The target was S-adenosylmethionine decarboxylase proenzyme from Pseudomonadota.

Target sequence: MPRDATQNDLAPPVASSATSQVNPHGIPGATPCSTPYATPGRHILADFRGVDAGLLADVAALERELVTAAQAAGAQVLSAHFHHFGAGAGVTGVVMLSESHISVHSWPEHQFAALDIFMCGAARPEQALERLRAALAPLTVRVTIVDRG

Starting nanobody, numbered sequentially along the chain: QVQLQESGGGLVQAGGSLRLSCAASGHTFNIYIMGWFRQAPGKEREFVGAIRLVYGYTSYADSVKDRFTISRDNAKNTVYLEMNNLKPEDTAVYYCAARDITTNGGFTESGYAYWGQGTQVTVSS

Computed backbone of the complex, before any changes:
Amino acid sequence: MPRDATQNDLAPPVASSATSQVNPHGIPGATPCSTPYATPGRHILADFRGVDAGLLADVAALERELVTAAQAAGAQVLSAHFHHFGAGAGVTGVVMLSESHISVHSWPEHQFAALDIFMCGAARPEQALERLRAALAPLTVRVTIVDRG
Amino acid sequence: QVQLQESGGGLVQAGGSLRLSCAASGHTFNIYIMGWFRQAPGKEREFVGAIRLVYGYTSYADSVKDRFTISRDNAKNTVYLEMNNLKPEDTAVYYCAARDITTNGGFTESGYAYWGQGTQVTVSS
């Protein structure tokens, strides 16, 4: 079963009154992915090619779009952590969710972004993918879907 | 259904300028990239340039880079091709094209799902 996550940065506040607290085992509420089903979660791996290099070097835009995509999928954002590798260079980042995570690693010099959308429970990772395709406007997308569990 | 209608074509002297418009109508909410192609007599249709509608980033063929500019007015669902310093070899039928979220294909015409009927641009020497 998926695990809960924590928040510590620029993302909008999530419904954690003290956040997920100091340890993952002191969880104050229900675990979002505890419901039995055919698989614990769905993992979409998406390769976006032909994305504008300027966008792929824009850490603020990528964070905003990943957070928005998670929310469009019905996921709850706990925290977001992004690192920019320098002027004109790529970005690596993760958005932690009650329903697992979304991550990105971008290579502006190759107009390429590798995306990882893992969600469980009632969240719909395909809607996050659709939102990100619209926002990043890649010329091609290769998708691999893996059921986890 | 998306319909695309080009306008603004015509005859212009070499070194002159011309501005084409492409208005999109119908179910445009799934259109994220719009572009321009052109076809000269006896040649295959070739990519001219494209604009990504959400962030406004543009791409251009090398032959028109620095002379052509693509812009957009999202409120009007319209993109523009501003052509400067026109040359006789720019003579062609110019087509507007659009991609929806499901289309793959790079900058080739196979990557575009919707097409206008074209507008003639003739550059006299």
């Amino acid at each position: 079963m998926p695990r809960d996550a924590t928040q510590n940065d620029l993302a909008p506040p999530v419904a954690s009154s003290a956040t997920s607290q100091v340890n993952p085992h002191g969880i104050p509420g229900a675990t979002p992915c505890s419901t039995p089903y055919a698989t614990p979660g769905r993992h979409i791996l998406a390769d976006f090619r032909g994305v504008d290099a300027g966008l792929l070097a824009d850490v603020a835009a990528l964070e905003r779009e990943l957070v928005t995509a998670a929310q469009a999928a019905g996921a709850q954002v706990l925290s977001a952590h992004f690192h920019h590798f320098g002027a004109g260079a790529g970005v690596t980042g993760v958005v932690m969710l009650s329903e697992s995570h979304i991550s990105v690693h971008s290579w502006p010099e190759h107009q390429f972004a590798a995306l990882d959308i893992f969600m469980c429970g009632a969240a719909r990772p395909e809607q996050a993918l659709e939102r990100l395709r619209a926002a990043l406007a890649p010329l091609t997308v290769r998708v691999t879907i893996v059921d986890r569990g | 259904q998306v319909q695309l209608q080009e306008s603004g074509g015509g005859l212009v002297q070499a070194g002159g300028s011309l501005r084409l418009s492409c208005a999109a109508s119908g179910h445009t909410f799934n259109i994220y990239i719009m572009g321009w192609f052109r076809q000269a007599p006896g040649k295959e249709r070739e990519f001219v340039g494209a604009i990504r509608l959400v962030y406004g980033y543009t791409s251009y063929a090398d032959s028109v880079k620095d002379r052509f500019t693509i812009s957009r007015d999202n409120a009007k669902n319209t993109v523009y091709l501003e052509m400067n310093n026109l040359k006789p070899e720019d003579t062609a039928v110019y087509y507007c094209a659009a991609r929806d979220i499901t289309t793959n294909g790079g900058f080739t015409e196979s990557g575009y799902a919707y097409w206008g009927q074209g507008t003639q641009v003739t550059v006299s020497s």

All structures and binding outcomes here were predicted from modeled interfaces, and none was measured.

## Candidate 1

Tyr32Met and Tyr57Gln, made in the starting nanobody, gave a large predicted loss. Tyr32 in CDR1 had rested against target Ala134, and Tyr57 in CDR2 against target Asp52, Gly54 and Leu55. The candidate could not be placed reliably, so its new contacts were unknown and neither change could be blamed alone. The starting design remained the current lead.

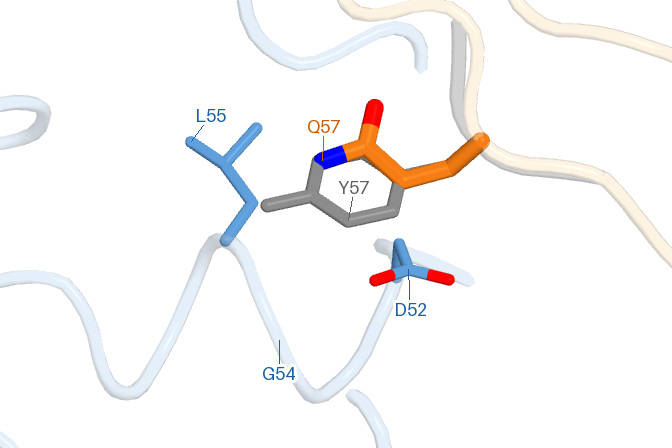
Tyr57Gln is overlaid on the earlier pose near target Asp52, Gly54 and Leu55, with the old side chain gray, the new one orange and target residues blue. These views use one predicted model apiece and draw its polar contacts as dashes; the text goes by what most predictions agree on, which may be fewer bonds.

## Candidate 2

Pairing Tyr32Ser with Tyr55Phe brought a predicted loss. In CDR2, Tyr55 had packed against target Leu55, Ala61 and Glu65 and hydrogen-bonded to Arg64 and Glu65. Phenylalanine lacks the hydroxyl suited to those charged partners, a possible cost. However, the binding mode was uncertain, and serine also removed the ring beside target Ala134.

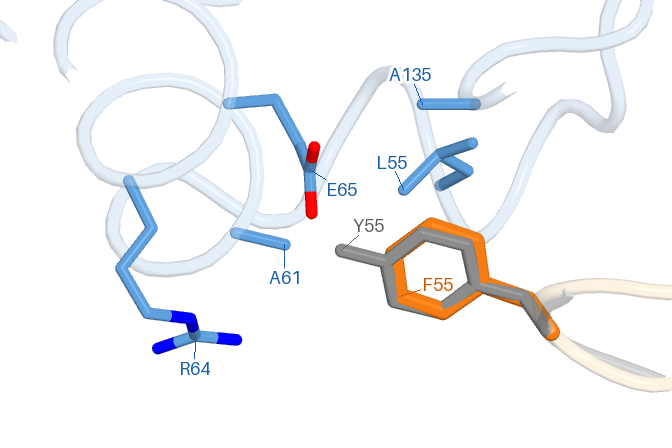
Tyr55Phe is shown among target Leu55, Ala61, Arg64, Glu65 and Ala135.

## Candidate 3

The CDR3 changes Arg99Lys and Phe107Arg produced a large predicted loss. Both original residues had leaned on target Leu139, and Arg99 had hydrogen-bonded to its backbone. No dependable complex emerged. Lysine may have been a poor substitute for the longer arginine, or a charge at binder position 107 may have suited the nonpolar leucine badly.

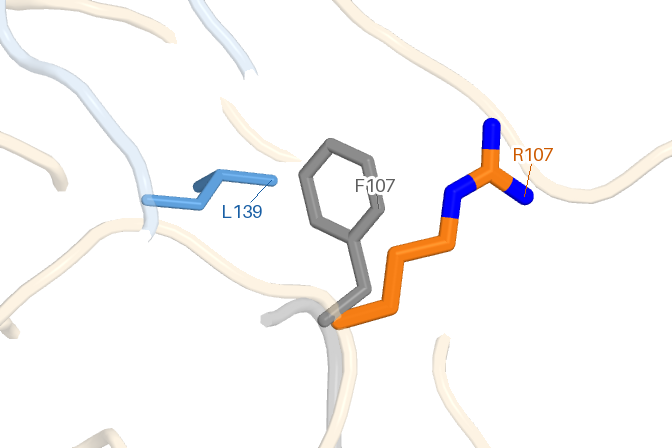
Phe107Arg is superimposed on the earlier pose beside target Leu139.

## Candidate 4

Tyr32Lys, Arg52Lys and Thr102Glu together led to a large predicted loss. Binder Arg52 had hydrogen-bonded to the backbone of target Gly50 and Ala137 while lying against Ala137. Tyr32 had contacted target Ala134, and Thr102 had only grazed target Arg133. Lysine might not bridge two backbone sites as arginine's broad guanidinium group can, but three changes and an unresolved pose left the cause open.

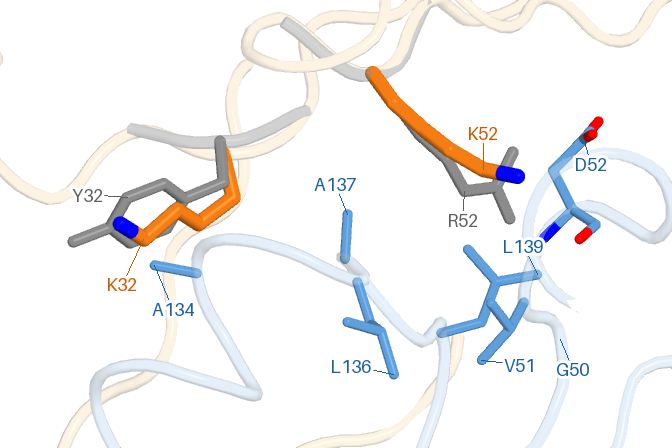
Arg52Lys and Tyr32Lys are laid onto the earlier pose near target Gly50, Ala134 and Ala137.

## Candidate 5

With Asn104Ile and Phe107Met, the predicted loss was large. Binder Asn104 had sat against target Thr140 and hydrogen-bonded to the backbone of Val141, while Phe107 had covered target Leu139. Isoleucine has no polar side-chain group, and methionine lacks a flat ring. Either could have loosened the hold on this strand, though the model gave no trustworthy placement.

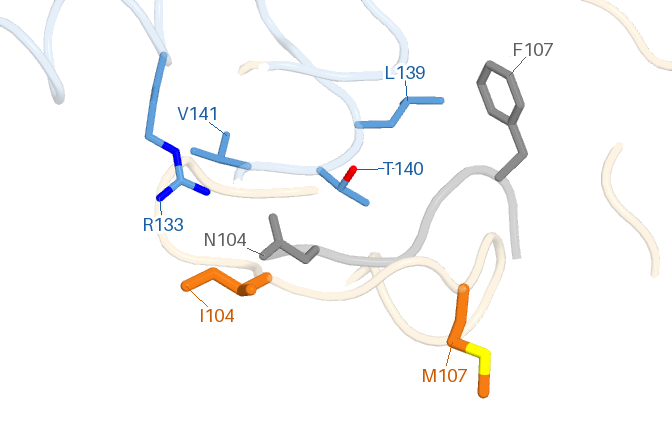
Asn104Ile and Phe107Met are overlaid on the earlier pose by target Leu139, Thr140 and Val141.

## Candidate 6

Combining Tyr57Arg, Arg99Val and Asn104Trp resulted in a large predicted loss. The changes replaced the ring beside target Asp52 and both side chains that had bonded to the backbone of target Leu139 and Val141. New contacts could not be assigned. Valine cannot form a side-chain hydrogen bond and tryptophan is much bulkier than asparagine, so a disrupted grip on the strand seemed plausible.

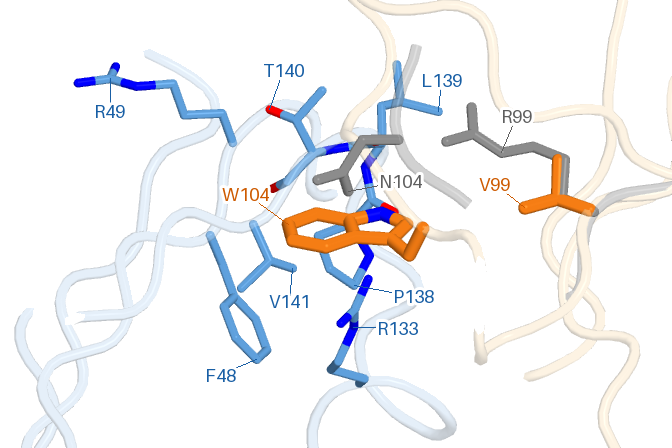
Asn104Trp and Arg99Val are mapped onto the earlier pose near target Pro138, Leu139, Thr140 and Val141.

## Candidate 7

Arg99Trp and Asn104Arg came out as a large predicted loss. The same bonds to target Leu139 and Val141 were at stake, and the nanobody found no well-defined position. Both replacements can donate hydrogen bonds, which suggested that side-chain length and shape mattered as well as the presence of a donor.

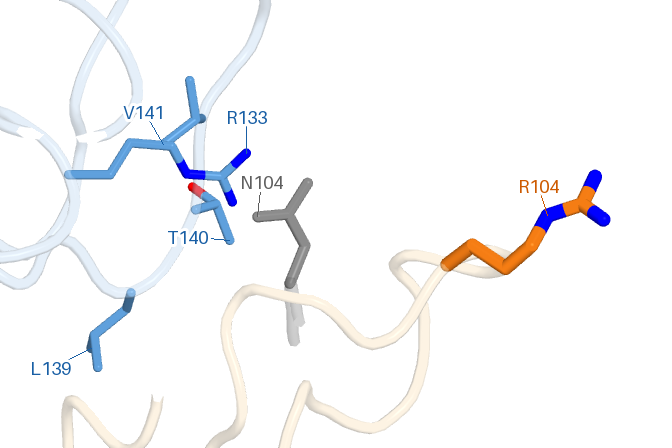
Asn104Arg is superimposed on the earlier pose beside target Arg133, Leu139, Thr140 and Val141.

## Candidate 8

For Tyr32Asp with Gly106Tyr, the result was a large predicted loss. Tyr32 had met target Ala134, whereas Gly106 in CDR3 had merely brushed target Leu139 and Thr140. The new arrangement was too uncertain to read. A charge may have been unwelcome beside the alanine, or tyrosine may have crowded or reshaped the CDR3 loop.

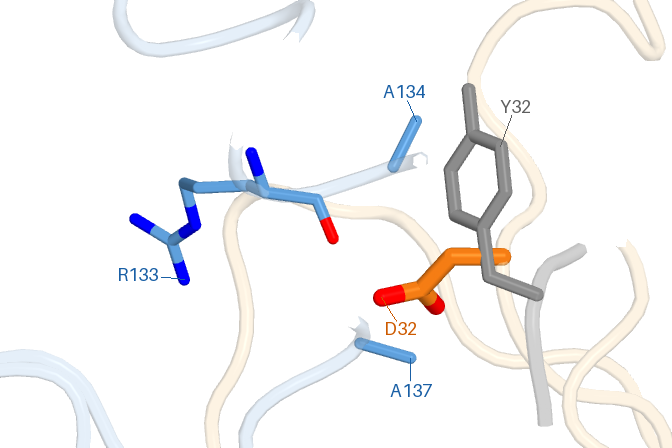
Tyr32Asp appears with target Arg133, Ala134 and Ala137.

## Candidate 9

Tyr55Gly, Tyr57Ala and Gly106Val yielded a large predicted loss. Both CDR2 rings around target Leu55 were removed, along with the group that had bonded to target Arg64 and Glu65. Valine also added bulk near target Leu139 and Thr140. Without a credible pose, lost CDR2 contact could not be distinguished from a disturbed CDR3.

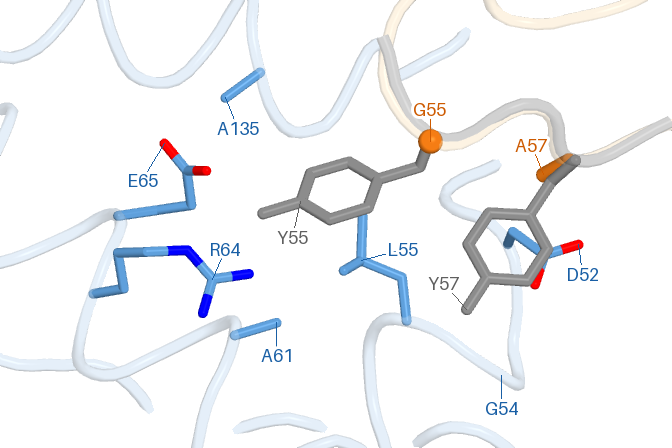
Tyr55Gly and Tyr57Ala are laid onto the earlier pose near target Asp52, Leu55, Arg64 and Glu65.

## Candidate 10

Tyr57Gln and Tyr112Phe gave a predicted gain. Gln57 kept contact with target Asp52 but gave up Gly54 and Leu55, and binder position 112 had no lasting target contact before or after. Elsewhere, Ile101 gained packing against target Ala134, Thr103 a backbone hydrogen bond with target Arg133, and Gly105 a backbone-to-backbone bond with target Leu139.

CDR3 may therefore have settled more closely onto the target, although neither change was tested alone. Tyr57Gln had also appeared in candidate 1, so the accompanying change evidently mattered. Gln57 and Phe112 were both carried forward in the current lead.

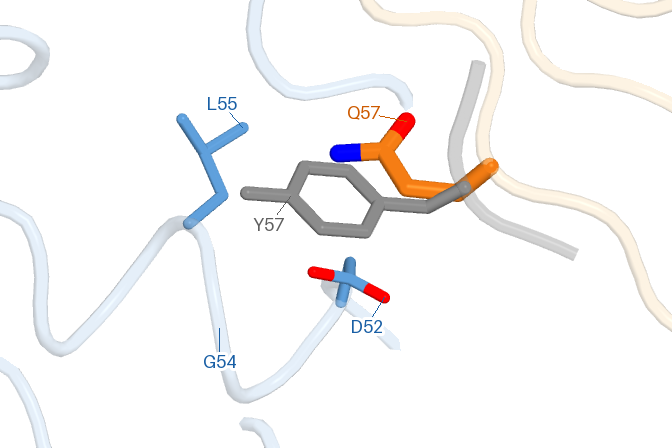
Tyr57Gln is shown beside target Asp52, Gly54 and Leu55.

## Candidate 11

Adding Arg52Pro and Thr103Ser to the current lead caused a large predicted loss. Proline could not reproduce the side-chain bonds from Arg52 to target Gly50 and Ala137, and might also have bent CDR2. Serine could in principle have kept the backbone bond from Thr103 to target Arg133. Proline was thus the likelier cause, but no reliable complex was available to check.

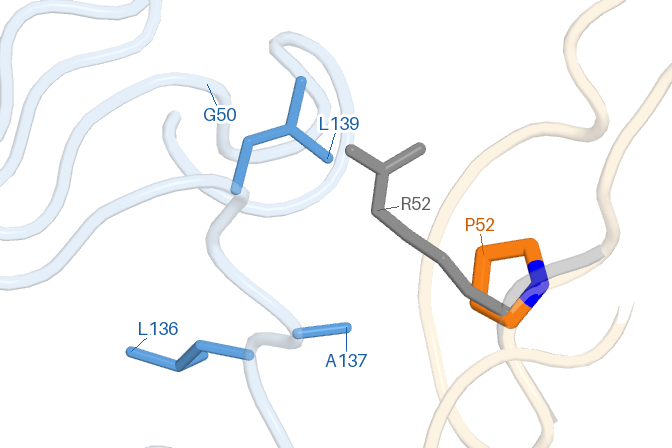
Arg52Pro is overlaid on the earlier pose among target Gly50, Leu136, Ala137 and Leu139.

## Candidate 12

Val54Pro and Tyr55His registered a predicted loss. Pro54 lay against target Ala135 as valine had. His55 kept the packing with target Leu55 and Glu65 and the bond to Glu65, but lost the Ala61 contact and the Arg64 bond. The smaller ring's shorter reach along that helix may have contributed, as may proline's constraint on the loop.

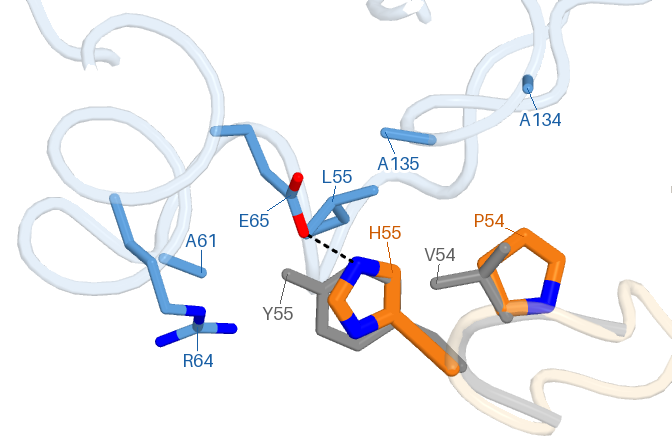
Tyr55His and Val54Pro appear with target Leu55, Ala61, Arg64, Glu65 and Ala135.

## Candidate 13

Tyr55Arg and Arg99Tyr amounted to a large predicted loss. Tyr55 had bonded to target Arg64 and Glu65, and Arg99 to the backbone of target Leu139. No convincing binding mode followed. The new arginine may have been repelled by target Arg64, while tyrosine at binder position 99 may have missed the backbone bond.

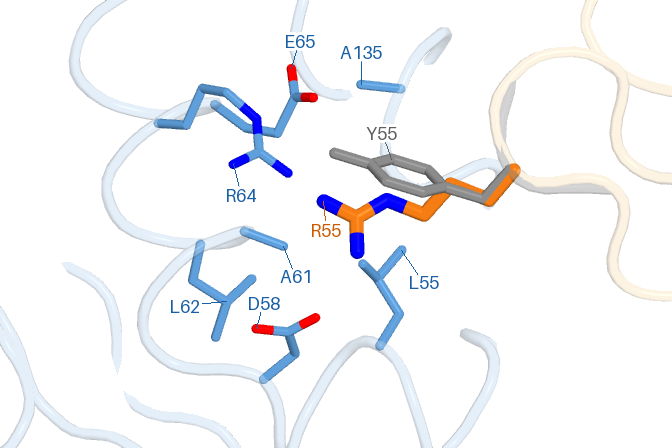
Tyr55Arg is mapped onto the earlier pose near target Leu55, Asp58, Arg64 and Glu65.

## Candidate 14

From Arg99Val and Thr103Val came a large predicted loss. Valine removed the group through which Arg99 had bonded to target Leu139. The fate of the backbone bond between binder position 103 and target Arg133 was unknown, because the placement was doubtful. Every replacement of Arg99 had now accompanied a large predicted loss, though always alongside other changes.

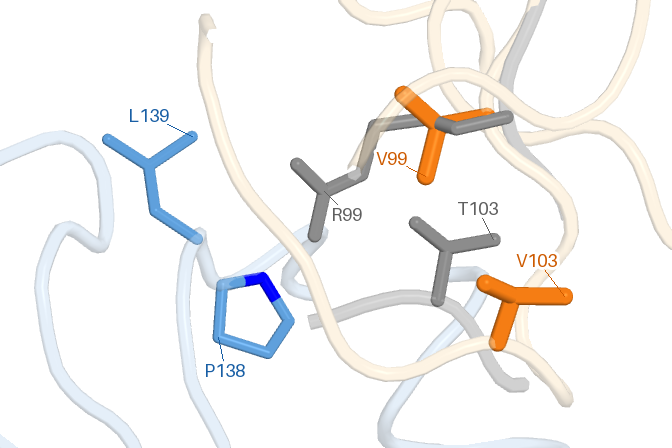
Thr103Val and Arg99Val are superimposed on the earlier pose by target Pro138 and Leu139.

## Candidate 15

Tyr55His with Gln57His left predicted binding essentially unchanged. His55 retained only the packing with target Leu55 and the bond to Glu65, and Thr103 lost its bond to target Arg133. His57 stayed against target Asp52 and added a hydrogen bond to it. That bond may have offset the losses, or the absence of Pro54 may have explained the difference from candidate 12. Neither change was kept.

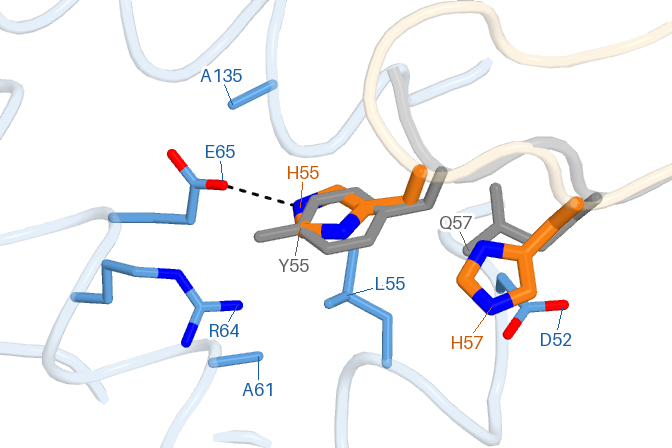
Tyr55His and Gln57His are shown with target Asp52, Leu55, Arg64 and Glu65.

## Candidate 16

Val54Lys and Gln57Arg produced a predicted gain. Lys54 preserved the contact with target Ala135 and added a salt bridge to Glu65. Arg57 remained against target Asp52, formed a salt bridge with it and also reached Gly54. Matching two acidic target residues with positive charges plausibly outweighed the loss of the bond from Thr103 to target Arg133, though the contributions were not separated. Both changes entered the current lead.

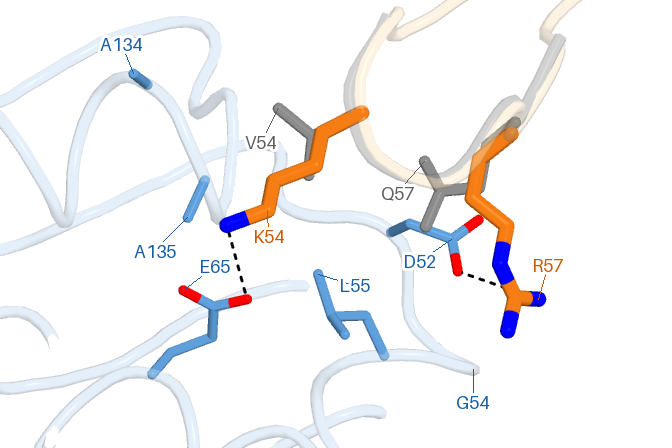
Gln57Arg and Val54Lys appear beside target Asp52, Gly54, Glu65 and Ala135.

## Candidate 17

Phe29Ser, Tyr32Met and Arg57Gln brought a predicted gain and were carried forward. Binder position 29 had no persistent target contact with either side chain. In the preceding lead, Tyr32 had touched target Ala134 and Ala137 and hydrogen-bonded to the backbone of Pro138. Met32 instead nestled against target Ala137 and Pro138, a nonpolar patch that may suit its flexible side chain. Gln57 still touched target Asp52 but lost the salt bridge and the Gly54 contact.

These contacts did not readily explain the gain. Met32 and Gln57 had together given a large predicted loss in candidate 1, so their effect appeared to depend on the rest of the nanobody.

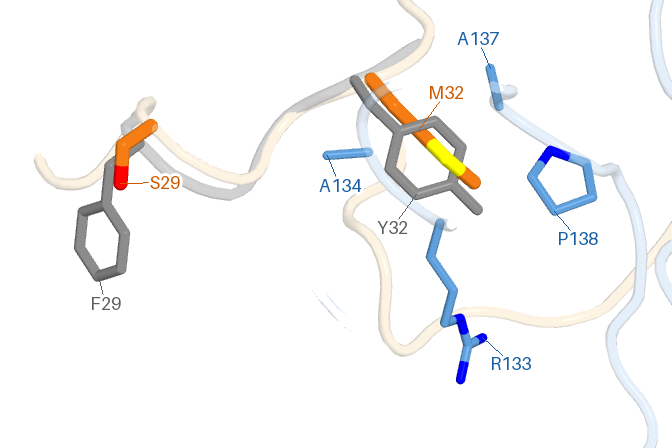
Tyr32Met and Phe29Ser are shown with target Arg133, Ala134, Ala137 and Pro138.

## The resulting design and the target's preferences

Candidate 17 was the best overall, a large predicted gain over the start with a confidently modeled interface. It carried Phe29Ser, Tyr32Met, Val54Lys, Tyr57Gln and Tyr112Phe.

Final sequence: QVQLQESGGGLVQAGGSLRLSCAASGHTSNIMIMGWFRQAPGKEREFVGAIRLKYGQTSYADSVKDRFTISRDNAKNTVYLEMNNLKPEDTAVYYCAARDITTNGGFTESGFAYWGQGTQVTVSS

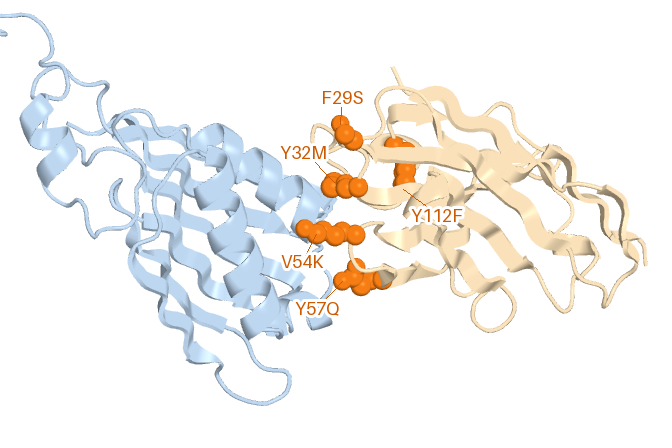
The whole final complex shows the target in pale blue, the binder in pale orange and the side chains that differ from the start as orange spheres.

The predictions favored a binder that hydrogen-bonded to exposed target backbone: Arg52 to Gly50 and Ala137, Arg99 and Gly105 to Leu139, and Asn104 to Val141. Nonpolar binder side chains surrounded those bonds, with Ile33 on target Ala137, Phe107 on target Leu139, and Ile101 along the target helix at Glu130, Arg133 and Ala134. Binder Tyr55 supplied both a ring for target Leu55 and a hydroxyl for Arg64 and Glu65.

Around this core, the predictions favored designs with Lys54 reaching target Glu65. They accepted glutamine or arginine at binder position 57, beside target Asp52, and Met32 beside target Ala137 and Pro138, each depending on the other changes present. They disfavored designs that replaced binder Arg52, Arg99, Asn104 or Phe107, enlarged Gly106 or put a charge at position 32, and no replacement of Tyr55 accompanied a gain. Since the changes always came in groups, these preferences were better supported as combinations than as rules for single residues.